The target is a PqqD family protein from a Gemmatimonadota bacterium, possibly a single domain of it. Its binding site spans several strands, their adjoining loops and a neighboring helical surface. The binder is a nanobody, numbered sequentially along its chain rather than by an antibody scheme.

Target sequence: MPGETTYTIPDEVLTAQLEGEAVLLDLQTKRYYRLNATAARIWKGVEDRLEPNQIVSALMEEFTVAQTTAQAETERTLRDLRARGLLT

Starting nanobody: QVQLVESGGGLVQAGDSLRLSCAASGLTISDYIMGWFRQAPGREREFVASIFRSGATMYGTDSVKGRFAISRDNAKNTMYLQMNSLKPEDTAVYYCAAAKDIDDIGEFDYWGQGTQVTVSS

The predicted pose of the binder on its target:
Amino acid sequence: MPGETTYTIPDEVLTAQLEGEAVLLDLQTKRYYRLNATAARIWKGVEDRLEPNQIVSALMEEFTVAQTTAQAETERTLRDLRARGLLT
Amino acid sequence: QVQLVESGGGLVQAGDSLRLSCAASGLTISDYIMGWFRQAPGREREFVASIFRSGATMYGTDSVKGRFAISRDNAKNTMYLQMNSLKPEDTAVYYCAAAKDIDDIGEFDYWGQGTQVTVSS
Repeated sequence: MPGETTYTIPDEVLTAQLEGEAVLLDLQTKRYYRLNATAARIWKGVEDRLEPNQIVSALMEEFTVAQTTAQAETERTLRDLRARGLLT
Repeated sequence: QVQLVESGGGLVQAGDSLRLSCAASGLTISDYIMGWFRQAPGREREFVASIFRSGATMYGTDSVKGRFAISRDNAKNTMYLQMNSLKPEDTAVYYCAAAKDIDDIGEFDYWGQGTQVTVSS
């Protein structure tokens, strides 16, 4: 499934990953974002080239949440990041 | 109309301390994630520190953590960055910024114009 399993971080987006949260710096648009713990973990999964189902598994273990909750949060967060131009 | 105004920058020597202030108007800082960023000439802007609505703090690199302390005074609607043991590498324009904490992803929409900090050896 091309596109569903492939999210890429543009070269101009820099990450400061700190204590389970993150700040993203989009050097092209000059926009800066704070990611909470859940979004930061999803972002880390993309950085590590995990497939979405692997990201869901990581959320379930780290945050002790049900699969359906982790899947919904992962899908929502990835789409929000893409809509902002932070993923392709 | 939102305004963030930095002050407290200047020229200091290595080892000195400096406190930056960010006075906010048009927003209540306790409702926002407040942050400090810096940019040295020829380099990309980098994250220095933030303070969340809860009062929890987050710092950039380990060298900034331990020397710098972010704080806020909600009654004065002002955020601070206490910078101790300053090094020439800390030379930069320092910006304060604000992000709404509504969603899992909050954009820093509001920015000050910056205050110059110069640390000479």

The nanobody's CDR3 runs alongside target residues Y32 to N36 and reaches the helices, while its framework and CDR2 face the region around target L18 and V23. Every structure here, and every gain, loss or tie, is a computed estimate rather than a measurement. Each trial makes replacements in the parent sequence, the best design up to that point.

Problem: Label the nanobody's D103L variant as a predicted gain, loss or neutral change in binding.

Solution: A predicted loss. In CDR3, the backbone of D103 hydrogen bonds to target R34. The leucine variant cannot be placed on the target with confidence, so its contacts are unknown. A bulky hydrophobic side chain may suit this polar spot poorly. The parent sequence stays.

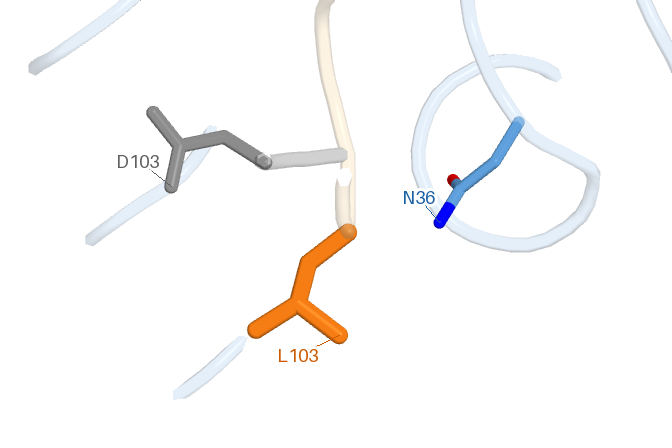
D103L near target N36, with the old side chain in gray, the new one in orange and the target in blue. Here and below, any dashes link polar atoms that lie close in one sampled model; the text follows the consensus of the predictions, so the two can differ.

Problem: Is the F108L variant expected to bind more tightly or more loosely than the parent sequence?

Solution: More loosely, by prediction. F108 in CDR3 packs against target Y32, Y33 and R34 and shares a backbone hydrogen bond with Y32. The variant has no reliable pose. Leucine is still hydrophobic, but probably cannot replace the flat ring against this surface, and F108 is kept.

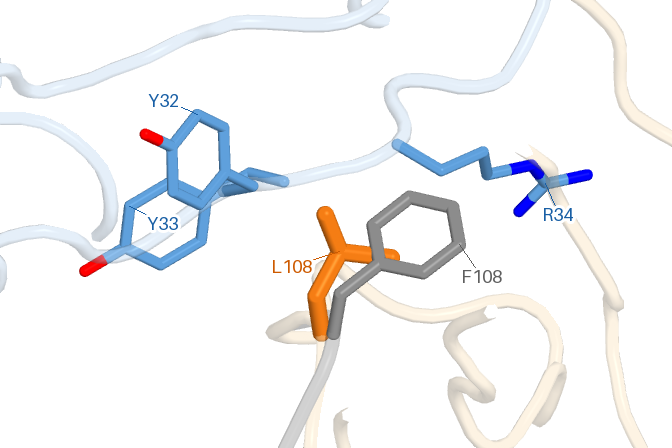
F108L laid onto the earlier design's pose, with target Y32, Y33 and R34.

Problem: In which direction does F52Y/E107L push predicted binding?

Solution: Downward. F52 in CDR2 rests against target E21, while E107 in CDR3 lies on target R31 and Y33 and forms a salt bridge with R31. The variant's placement is uncertain. Leucine cannot make that salt bridge, but the hydroxyl added at 52 could also be responsible. Neither replacement is kept.

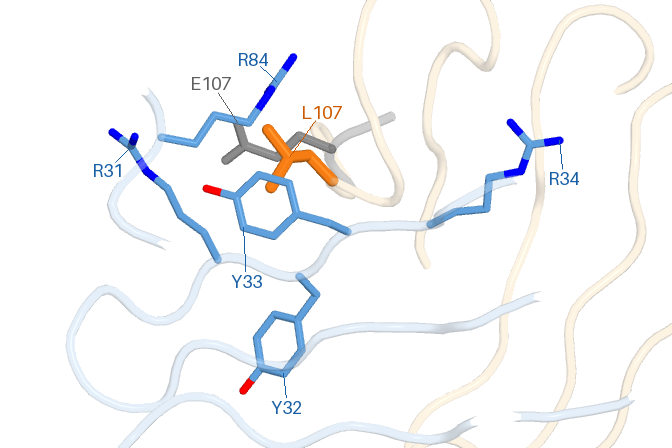
E107L overlaid on the earlier pose, with target R31, Y32, Y33, R34 and R84.

Problem: If Y59G/I105T is made, would you expect a stronger or weaker binder?

Solution: Weaker, as modelled. Y59 in CDR2 only grazes target L18, whereas I105 in CDR3 nestles among target Y33, L35, D80, L81 and R84. No dependable pose emerges. Threonine offers less hydrophobic surface, and glycine may loosen CDR2, but this trial cannot separate the effects. Both are dropped.

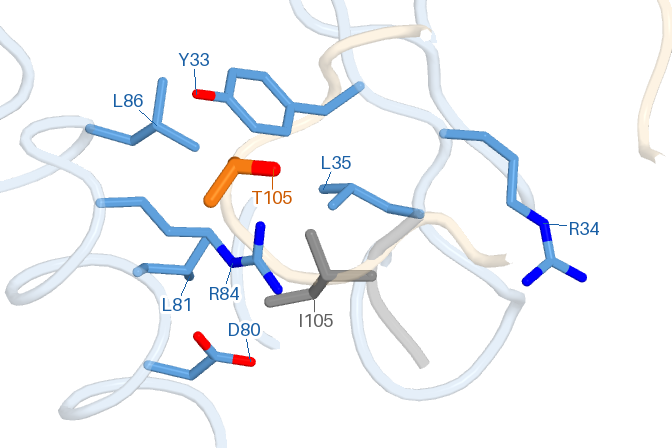
I105T superimposed on the earlier pose, with target Y33, L35, D80, L81, R84 and nearby residues.

Problem: Classify G106L/F108K as a predicted gain, loss or neutral change.

Solution: A loss in predicted binding. These CDR3 residues make backbone hydrogen bonds to the target strand, G106 with R34 and F108 with Y32. How the variant would sit is unclear. Lysine removes the packing ring and brings positive charge near target arginines, while leucine adds bulk at 106. Either could hurt, and the parent sequence stands.

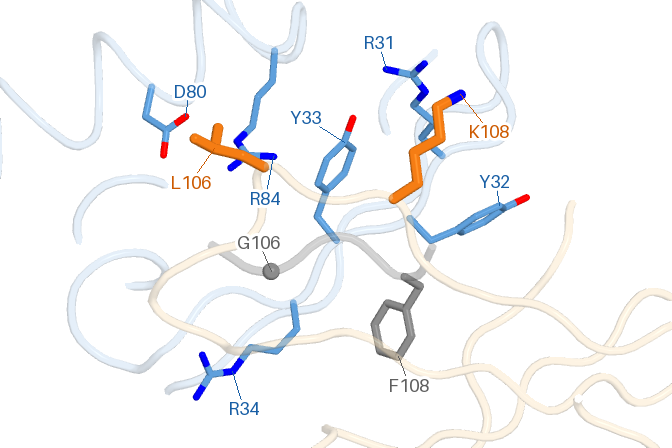
G106L/F108K laid onto the earlier pose, with target R31, Y32, Y33, R34, D80 and R84.

Problem: Does the model have F52I/M58E binding more tightly or more loosely than the parent sequence?

Solution: Much more tightly, in the model. In CDR2, F52 lies against target E21, and M58 against L18, E21 and V23. Afterward, I52 just brushes target R34, and E58 packs on L18 close to the like charges of E19 and E21. These contacts do not explain the gain, and this trial alone credits neither replacement. Both enter the parent sequence.

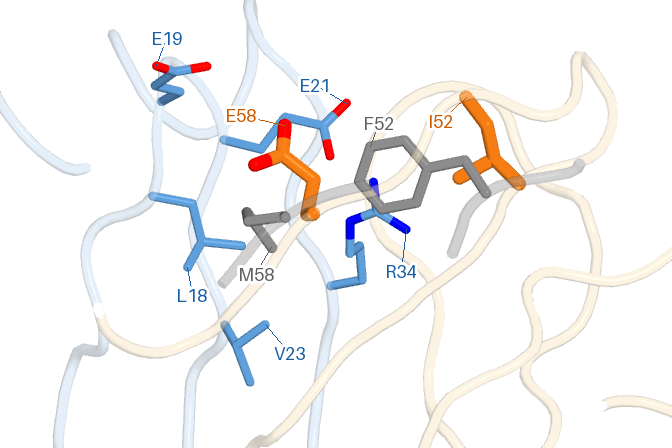
F52I/M58E with target L18, E19, E21, V23 and R34.

Problem: Which way does I105N move predicted binding?

Solution: Sharply downward. The nanobody's I105 sits where the target strand meets a helix, against Y33, L35 and L81. With asparagine there is no trustworthy pose. A polar amide is probably a poor substitute in this largely hydrophobic pocket, so isoleucine stays.

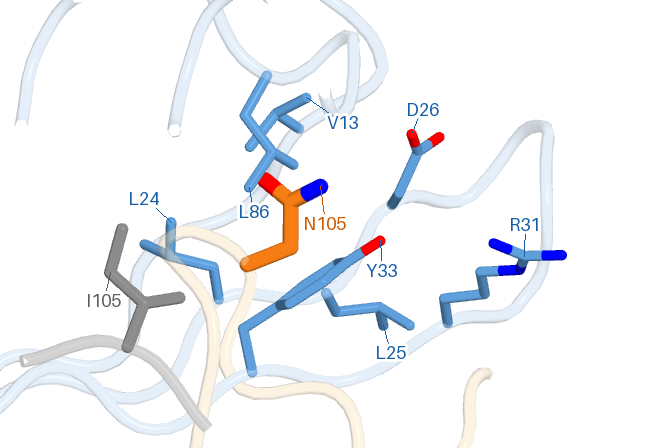
I105N overlaid on the earlier pose, with target V13, L24, L25, D26, R31, Y33 and L86.

Problem: With D104E made, would you call the modelled binder stronger or weaker?

Solution: Weaker, by prediction. D104 in CDR3 forms a salt bridge with target R76 and hydrogen bonds to N36 through both backbone and side chain. Glutamate keeps the bridge and the backbone bond, but loses the other bond and presses against target E73, already a nearby like charge. The extra length seems to be the trouble, and D104 remains.

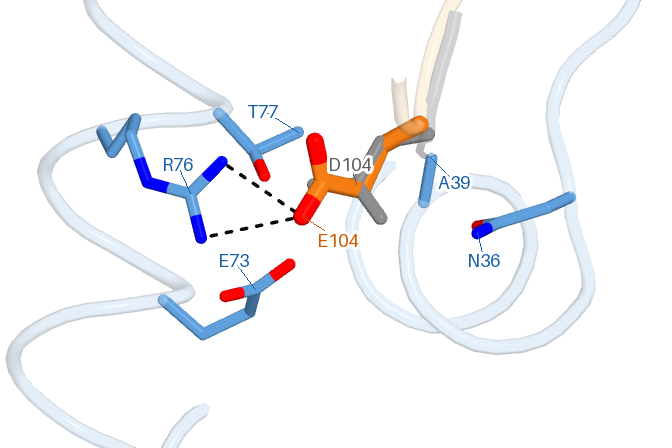
D104E with target N36, A39, E73, R76 and T77.

Problem: Label R53S as a gain, loss or neutral change in computed binding.

Solution: A computed gain. Neither arginine nor serine at this CDR2 position touches the target consistently, so direct contacts offer no explanation. An effect on loop shape or overall charge is possible. R53S joins the parent sequence.

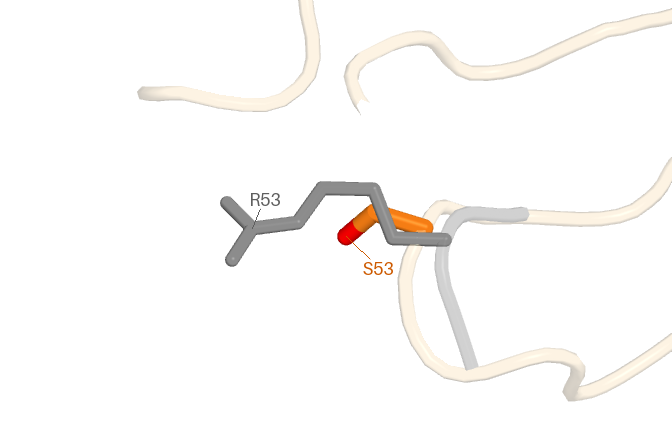
R53S, with no target residue close enough to be drawn.

Problem: Would you expect the E58I variant to bind more tightly or more loosely than the parent sequence?

Solution: Far more loosely, as predicted. In the current parent sequence, E58 packs on target L18 and hydrogen bonds to the backbone of E19. Isoleucine packs on L18 and E21 and removes the like-charge pairing with E21, but cannot make that bond. The polar contact appears to matter more, and E58 is retained.

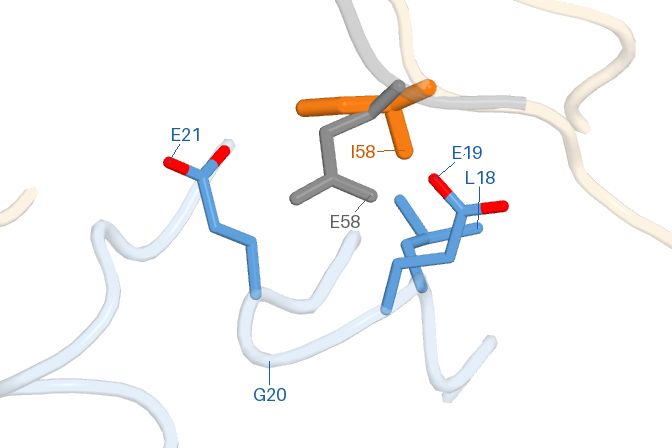
E58I beside target L18, E19, G20 and E21.

Problem: In which direction does E58Q push computed binding?

Solution: Nowhere; the estimate stays about the same. Like glutamate, glutamine packs on target L18 and hydrogen bonds to the E19 backbone, and it also rests against E19. This suggests that the position needs a polar group at this reach more than a negative charge. The parent sequence keeps E58.

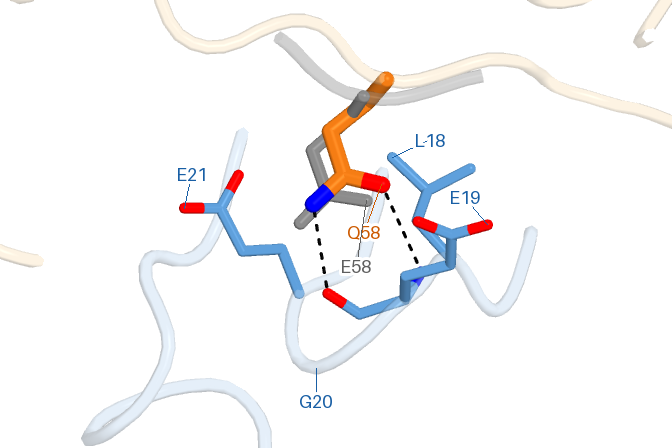
E58Q beside target L18, E19, G20 and E21.

Problem: If E58M is made, is the predicted result a stronger or weaker binder?

Solution: Much weaker, in the prediction. Restoring the starting methionine preserves packing on target L18 but gives up the bond to the E19 backbone. This fits the isoleucine and glutamine results, and suggests that M58E contributes to the earlier gain from F52I/M58E. Glutamate stays.

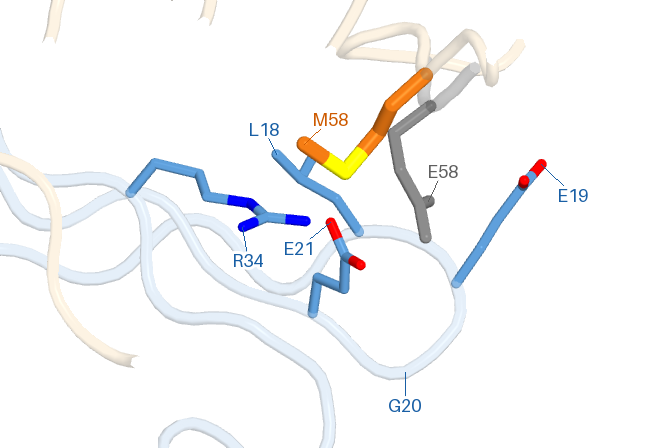
E58M with target L18, E19, G20, E21 and R34.

Problem: Is G106D a gain, a loss or neutral for predicted binding?

Solution: A predicted gain. The nanobody's G106 meets target R34 only through a backbone hydrogen bond. Aspartate preserves it and adds a salt bridge to the same arginine, which likely accounts for the improvement. It also shows that this position can accept a side chain. G106D is carried forward.

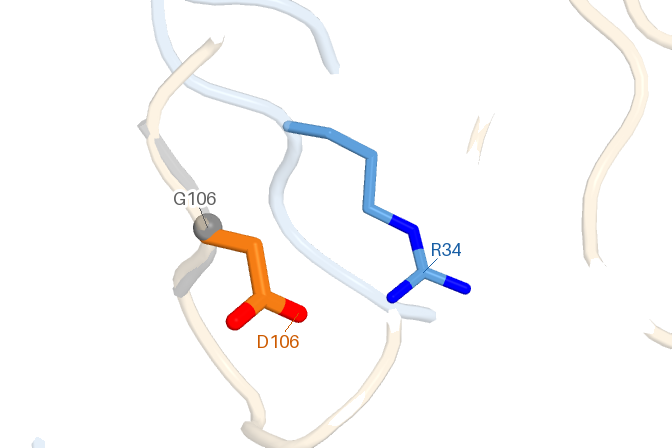
G106D with target R34.

Problem: Compared with the parent sequence, is F108W modelled to bind more tightly or more loosely?

Solution: Much more loosely, as modelled. Tryptophan keeps phenylalanine's packing on target Y32, Y33 and R34 and the backbone bond with Y32. Elsewhere, however, the nanobody's E58 loses its bond to the target E19 backbone. The larger ring may shift the nanobody enough to disturb that contact. F108 stays.

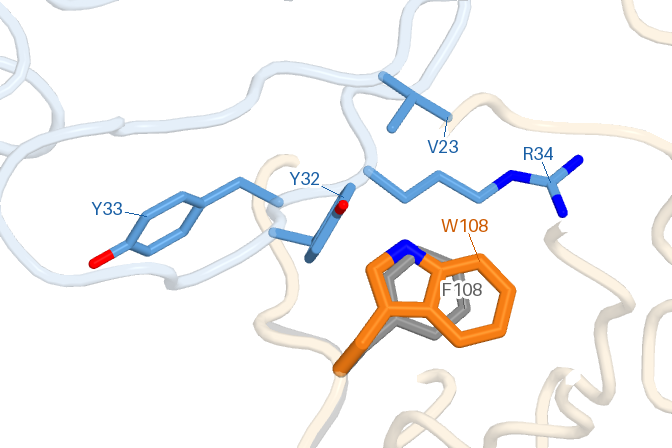
F108W with target V23, Y32, Y33 and R34.

Problem: Which way does D103A move computed binding?

Solution: Neither way; the prediction is about level. In this parent sequence, D103 forms a salt bridge with target R76, whereas alanine only skims R34 and N36. The bridge seems dispensable, perhaps because the nanobody's D104 also pairs with R76. The earlier loss with leucine may therefore reflect bulk more than missing charge, though the parent sequence differs. D103 is left in place.

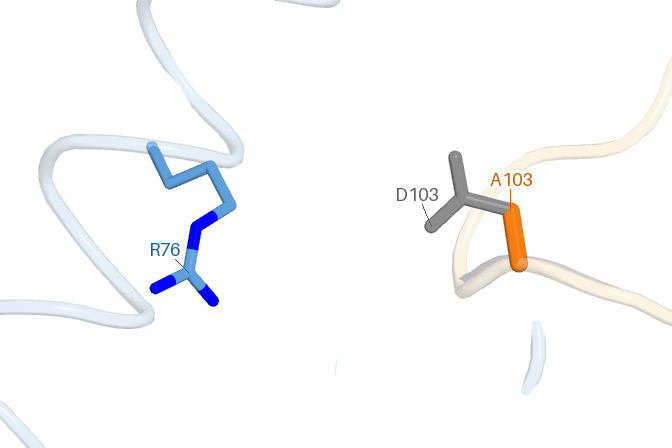
D103A with target R76.

Problem: If I105T is made on its own, would you predict a stronger or weaker binder?

Solution: A far weaker one, by prediction. The packing of I105 against target Y33, L35, D80, L81 and R84 gives way to an uncertain pose. Threonine branches like isoleucine but is smaller and polar, so, as with asparagine, lost hydrophobic packing is the likely cause. The replacement is not kept.

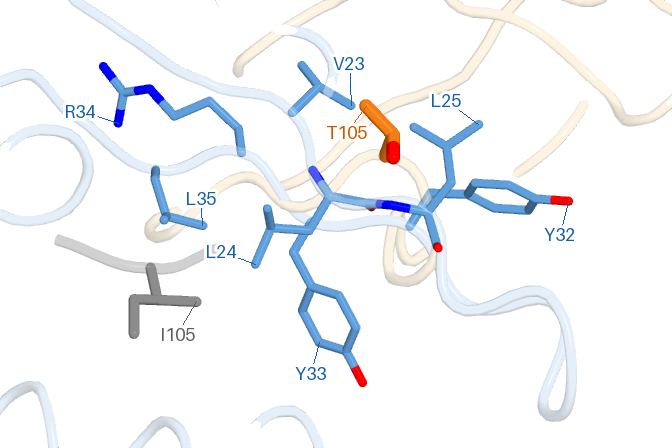
I105T laid onto the earlier pose, with target V23, L24, L25, Y32, Y33, R34 and L35.

The best design overall carries F52I/R53S/M58E/G106D. It is predicted to bind far better than the starting nanobody, and its interface is modelled with confidence.

Final nanobody: QVQLVESGGGLVQAGDSLRLSCAASGLTISDYIMGWFRQAPGREREFVASIISSGATEYGTDSVKGRFAISRDNAKNTMYLQMNSLKPEDTAVYYCAAAKDIDDIDEFDYWGQGTQVTVSS

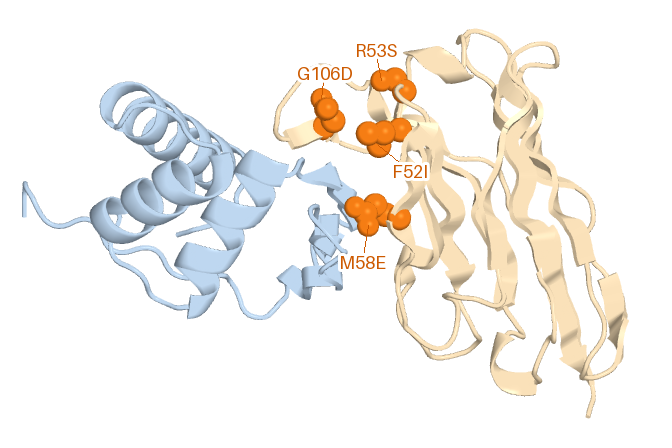
The whole final complex, with the target in pale blue, the nanobody in pale orange and the side chains that differ from the start as orange spheres.

Against this target, the predictions favor a CDR3 that pairs its backbone with target Y32, R34 and N36, anchored by isoleucine at 105 and phenylalanine at 108. Acidic nanobody residues meet the surrounding target arginines: D101 and D106 at R34, D104 at R76 and E107 at R31, although D101 is untested and E107 is changed only in a pair. The charge at 103 appears optional.

In CDR2, the predictions favor glutamate or glutamine at 58 to reach the target E19 backbone, and serine over arginine at 53; the separate value of I52 is unknown. Framework residues F37, R45, F47 and W111, all untested, cover target L18, V23 and Y32. The predictions argue against polar residues at 105, hydrophobic ones at 58, leucine or tryptophan at 108, leucine at 103 and a longer acid at 104.